Side-chain replacements in a minibinder against a Pedobacter Zn-ribbon protein

The target is a DUF2116 family Zn-ribbon domain-containing protein from Pedobacter, possibly a single domain of it.

Target sequence: MNTNQYHLISDNCAFCNKPLHGRSDQRFCNDTCRNTYNRNIRKAERVPPHQNSKQIFEILKKNYEILKKNSHPGVIVDHNRHQHYAIDDFYATGINTKFITSIHIDEAGDSWNCVFDRGYYMDFEQVIVKDFPEQTDIF

Starting binder, 82 residues: SEAERRYRLARRLDQLIVMSWYEVKEETSVTREELKKAWELIVEKLSPDELEKVVDRIEELHNNGEYAKIVEEAMELGRELQ

Folding the sequences together gives this model.
Amino acid sequence: MNTNQYHLISDNCAFCNKPLHGRSDQRFCNDTCRNTYNRNIRKAERVPPHQNSKQIFEILKKNYEILKKNSHPGVIVDHNRHQHYAIDDFYATGINTKFITSIHIDEAGDSWNCVFDRGYYMDFEQVIVKDFPEQTDIF
Amino acid sequence: SEAERRYRLARRLDQLIVMSWYEVKEETSVTREELKKAWELIVEKLSPDELEKVVDRIEELHNNGEYAKIVEEAMELGRELQ
């Protein structure tokens, strides 16, 4: 039987590589070496957020607030609580149409641009805004 | 029905081309009014099967972000159908 097969991983500190003089289960010289080693491992494995993630989330948040507000100049709210805009009035709200969260295809085949559970559709005549509750189902 | 299919295709085309125009409105000499007239001719003159092929083409371009090309192709098709 090889008597060294039960020897713990290394005779040297896992961080600084200096010889260890302590217990057989010791991996580090001291708490400083252990803490620095573990911190470096966590840092090396971390994936940073995309550089624009915070800004894009704020754009999406603002877009949602724009779509929910019933008091923008030119908005007409019908009896079903759908909003109607002339297209230029819709763009004047400050909506950023580049950023949405999903697309909903309705039973008629129309594509709705959804920011969370509020979506818009446009044609040459108007923009229609309404709710799509299922677009925030994550479970 | 055929009428419902034509209506759906016309609405889909309308959305694709008007959204495309707004993406490039600072770069194109085509007016929204000219584009609407082209759309009216396309919807009026094509059969539902022909219209579906146009919509499928335009949707492919839109998915690829080729908005200027959508405006250009809609205008060209409208001119051919005058």

All structures and binding changes described here are computed predictions, not experimental observations.

Step 1. Put simply, R8Y in the binder's first helix and K36D in its second are predicted to make it stick less tightly. Arg8 originally rests against target Gly109, while Lys36 touches target Phe124 and forms a salt bridge with Glu125. The variant cannot be placed reliably. Aspartate may repel Glu125, but the two replacements cannot be judged separately. The starting design remains the template, the best design so far.

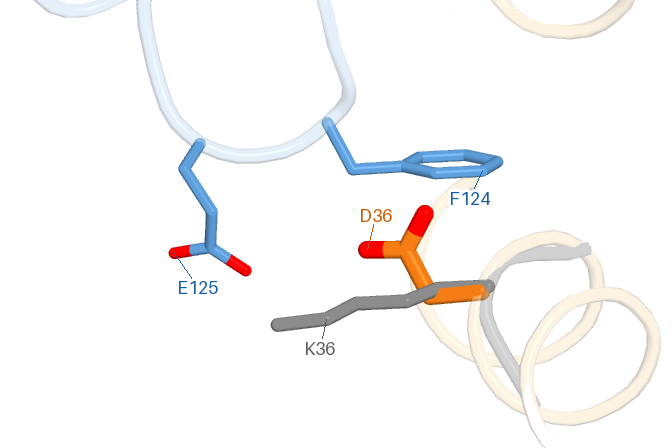
K36D near target Phe124 and Glu125, with the variant laid onto the earlier pose, the old side chain gray, the new one orange and target residues blue. These views use one predicted model apiece and draw its polar contacts as dashes; the description keeps to bonds found in a majority of the models.

Step 2. Introducing W21Y and R32F raises the binder's predicted affinity. Position 21, in the first helix, makes no lasting target contact with either ring. In the second helix, Arg32 touches target Phe124, whereas Phe32 reaches both Phe124 and Ile87. An aromatic ring plausibly suits these nonpolar neighbors better, although neither replacement is tested alone. Both enter the template.

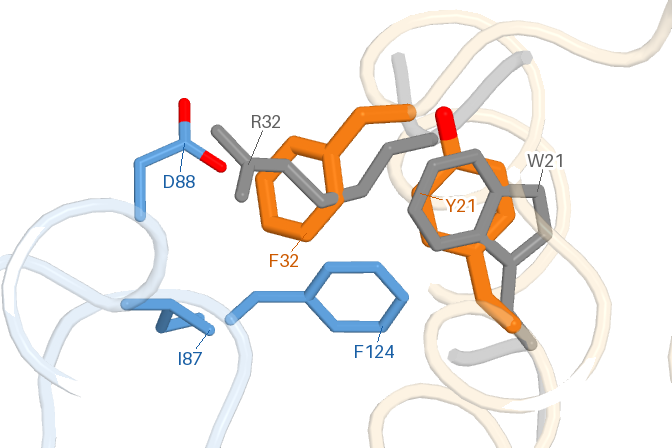
R32F and W21Y with target Ile87, Asp88 and Phe124.

Step 3. On the matter of D14E, in the first helix, predicted binding improves greatly. Both acids lie against target Asp123 and Phe124, hydrogen-bond to the Phe124 backbone and sit near the like charge of Asp123. These unchanged contacts do not explain the gain, though the extra methylene may allow a better hydrogen-bond geometry. Glu14 joins the template.

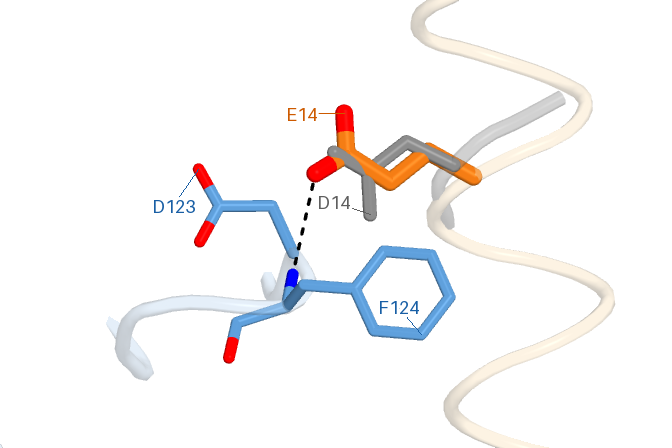
D14E beside target Asp123 and Phe124.

Step 4. The pair E14F and F32V seems, in the model, to hurt binding badly. Phe14 spreads over target Ile87, Met122, Asp123 and Phe124 but cannot make the backbone hydrogen bond. The smaller Val32 loses steady contact with the target, and binder Val18 parts from Asp123 and Phe124. New contacts elsewhere, including binder Tyr7 with Phe124, apparently do not compensate. Either replacement could be responsible, and neither is kept.

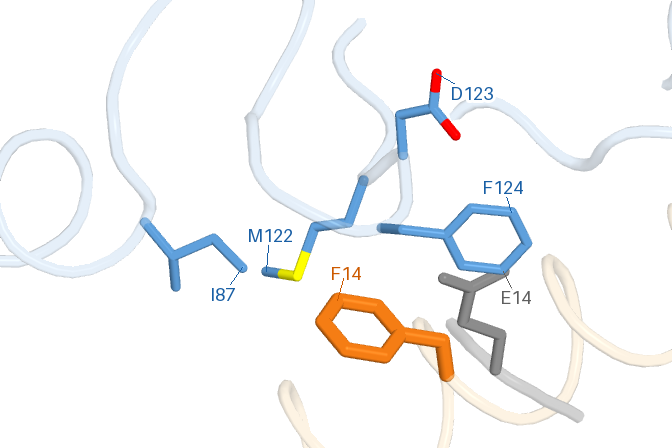
E14F among target Ile87, Met122, Asp123 and Phe124.

Step 5. R11S and E14L together make the modelled binder stick far less tightly. In the template, Arg11 of the first helix forms salt bridges with target Asp110 and Asp123, and both touches and hydrogen-bonds to Tyr121. Serine lacks its charge, and leucine lacks the hydrogen-bonding group of Glu14. No dependable bound arrangement emerges, and the template stands.

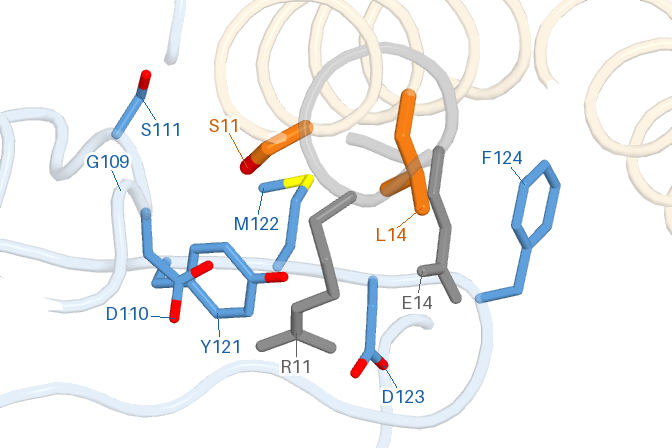
R11S and E14L with target Gly109 to Ser111 and Tyr121 to Phe124.

Step 6. Introducing R12Q into the first helix leaves predicted affinity about the same. Arginine and glutamine both only graze target Ser111, so the charge here seems to contribute little. The template keeps Arg12.

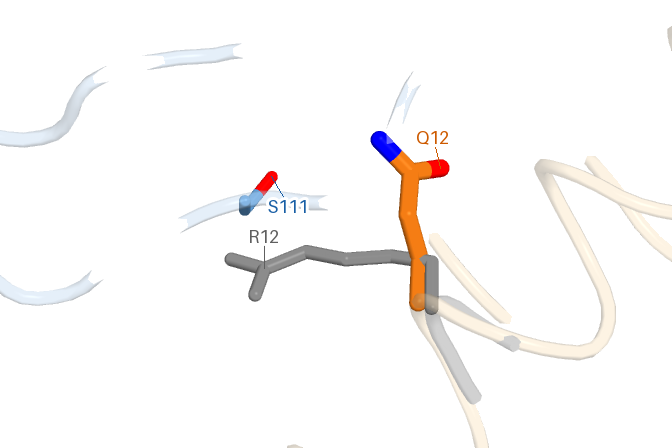
R12Q near target Ser111.

Step 7. With W39F, in the second helix, computed binding is essentially unaffected. The smaller ring lies against target Phe124 as tryptophan does, suggesting that the full indole is unnecessary. The template keeps Trp39.

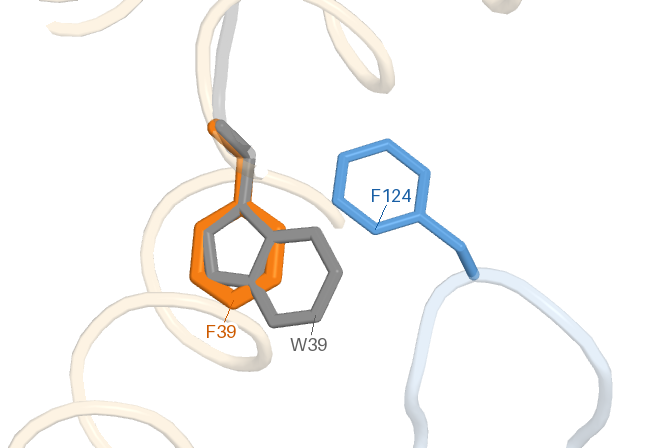
W39F beside target Phe124.

Step 8. L35A, also in the second helix, seems to matter little for predicted binding. Leu35 rests against target Phe124, which alanine only brushes. Binder Phe32, Lys36 and Trp39 may cover that ring well enough without it. Leu35 stays.

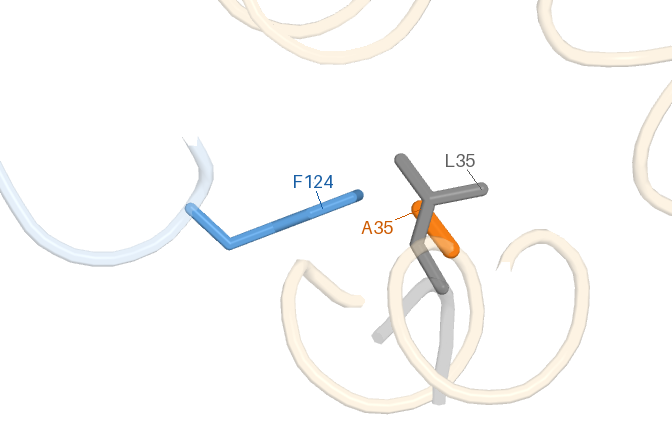
L35A beside target Phe124.

Step 9. Put simply, Q15M in the first helix is expected to leave the binder sticking much as before. Gln15 hydrogen-bonds to target Asn113 and to the backbone of Ser111 and Met122, while touching Tyr121 and Met122. Methionine gives up those bonds but lies along Ser111, Asn113, Tyr120, Tyr121 and Met122. Broader packing may offset the loss, as may shifts elsewhere, such as a new hydrogen bond from binder Tyr7 to target Asp110. Gln15 stays.

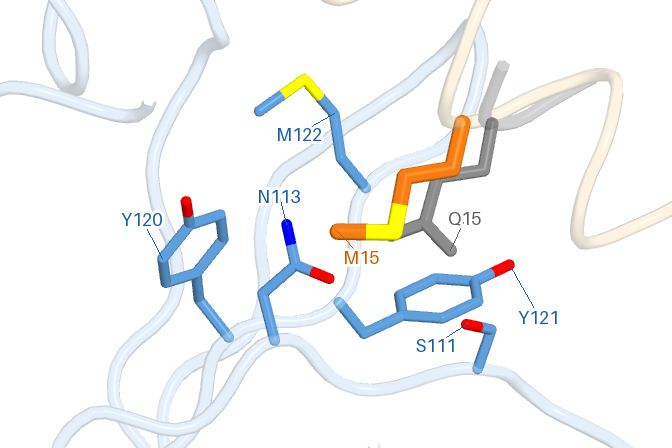
Q15M among target Ser111, Asn113, Tyr120, Tyr121 and Met122.

Step 10. Introducing V18L into the first helix lowers predicted affinity. Leucine keeps valine's contacts with target Met122, Asp123 and Phe124 and adds Ile87. However, binder Leu35 loses Phe124 and binder Arg11 no longer rests against Tyr121, although binder Glu23 gains a salt bridge with target Lys98. The larger side chain may nudge the helices out of their close fit. Val18 is retained.

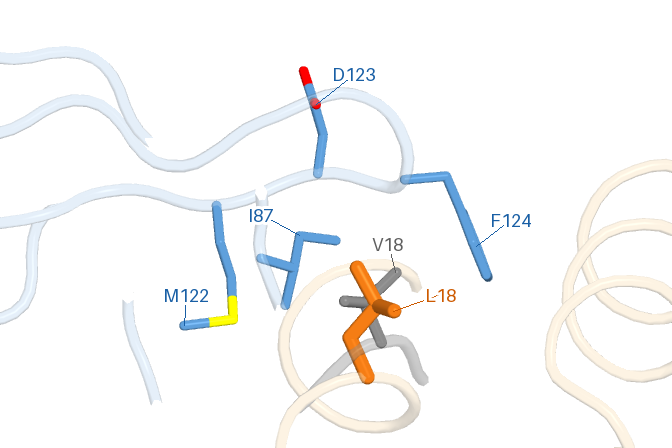
V18L among target Ile87, Met122, Asp123 and Phe124.

Step 11. As for R11S alone, predicted binding is little changed. The salt bridges with target Asp110 and Asp123 disappear, but serine hydrogen-bonds to Asp110 and Tyr121, and binder Tyr7 also engages Asp110. Neutral polar contacts seem sufficient here. This points to E14L, alone or in combination, as the source of the loss in step 5. The template keeps Arg11.

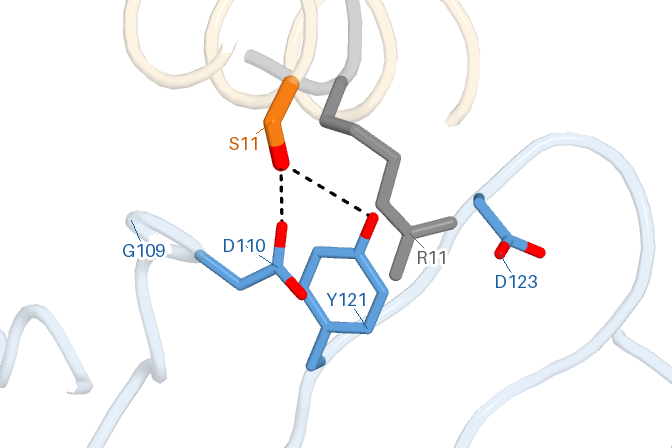
R11S with target Gly109, Asp110, Tyr121 and Asp123.

Step 12. K36M appears to hurt binding in the model. Methionine preserves the contact with target Phe124 but cannot form the salt bridge with Glu125, and binder Gln15 no longer rests against target Met122. Because the two side chains are similar in size, the missing charge is the likely cause, consistent with step 1. Lys36 stays.

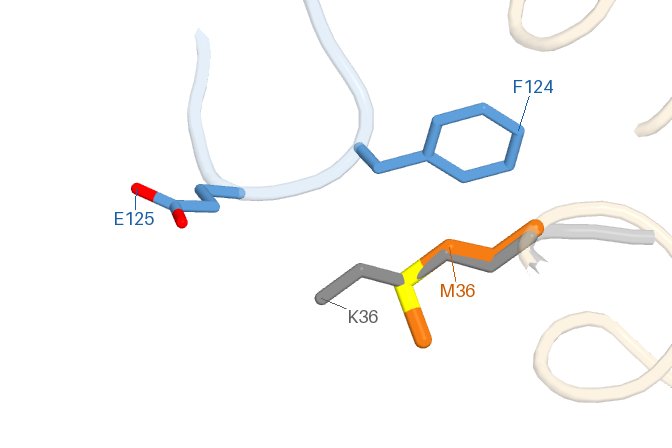
K36M beside target Phe124 and Glu125.

Step 13. In short, E14R and K25L, both in the first helix, are predicted to make the binder stick far less tightly. Arginine might seem a natural partner for target Asp123, but it removes the carboxylate that hydrogen-bonds to the Phe124 backbone. Leucine removes the salt bridge between binder Lys25 and target Asp88. The variant's position on the target is too uncertain to read new contacts, and the blame cannot be divided. Neither is adopted.

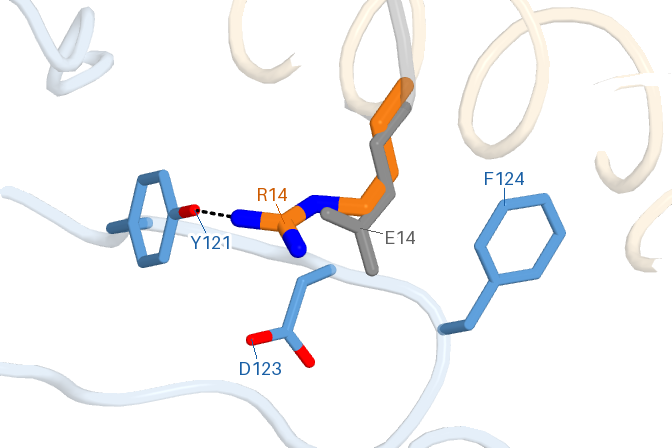
E14R with target Tyr121, Asp123 and Phe124.

Step 14. Introducing K36V and W39Q lowers the computed affinity. Both new side chains still touch target Phe124, but the Glu125 salt bridge is gone. Binder Phe32 also loses Ile87, binder Leu35 loses Phe124, and binder Val18 trades Asp123 for Ile87. The result fits a need for positive charge at position 36, though removing the ring at 39 may contribute. The template is unchanged.

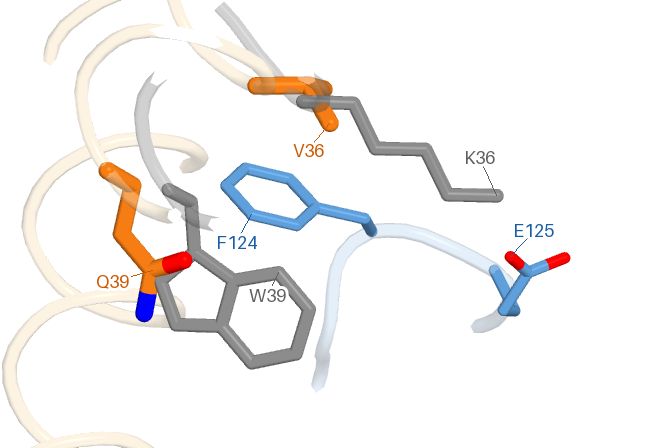
K36V and W39Q beside target Phe124 and Glu125.

Step 15. With V18A and K25P, predicted binding suffers severely. Alanine offers less surface than valine to target Met122, Asp123 and Phe124. Proline cannot pair with target Asp88 and tends to disrupt helices. The model finds no trustworthy placement, so these explanations remain tentative and cannot be separated. Neither replacement is kept.

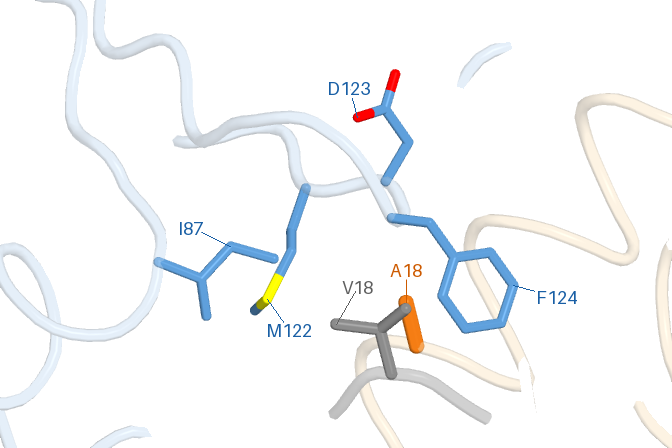
V18A among target Ile87, Met122, Asp123 and Phe124.

Step 16. R12M seems to make little difference to modelled binding. Like arginine and glutamine, methionine has only a glancing contact with target Ser111, supporting the view that position 12 is peripheral. Arg12 stays.

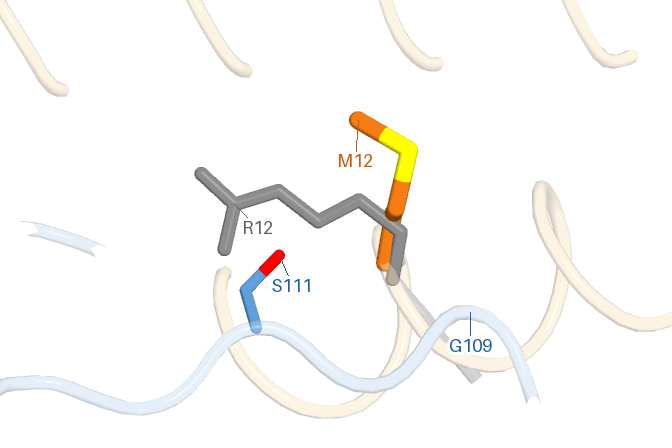
R12M near target Gly109 and Ser111.

The best design is the template reached in step 3. It carries D14E, W21Y and R32F and is predicted to bind far better than the start, with a confidently modelled interface.

Final sequence: SEAERRYRLARRLEQLIVMSYYEVKEETSVTFEELKKAWELIVEKLSPDELEKVVDRIEELHNNGEYAKIVEEAMELGRELQ

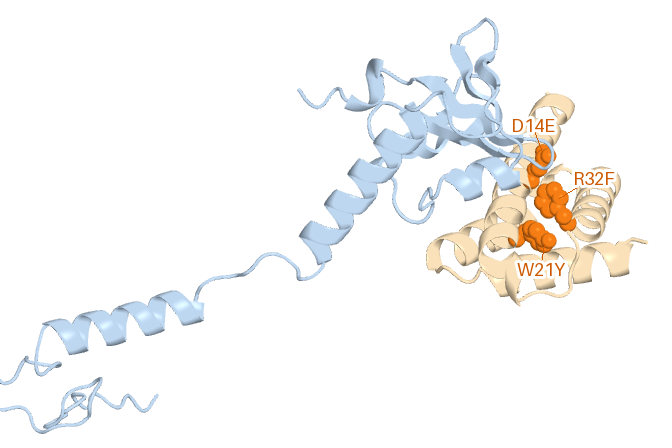
The final complex, with the target pale blue, the binder pale orange and side chains that differ from the start as orange spheres.

The predictions favor a binder that surrounds target Phe124 and hydrogen-bonds to its backbone. Glutamate at binder position 14 gives the clearest gain, despite the nearby Asp123. Valine is preferred to leucine at 18, and lysine at 36 supplies a partner for target Glu125. Phenylalanine at 32 spans target Ile87 and Phe124, though its benefit is seen only together with Tyr21. Binder Tyr22, against target Ile87, Asp88 and Tyr91, and Lys25, paired with Asp88, extend the interface, but the first is never varied and the second never alone.

The model is more tolerant elsewhere. Taken one at a time, position 11 accepts serine, 12 glutamine or methionine, 15 methionine, 35 alanine and 39 phenylalanine. The predictions argue against removing the positive charge at 36 or enlarging Val18 to leucine. They also discourage nonpolar or basic side chains at 14, and alanine at 18 with proline at 25, although that evidence comes from paired replacements.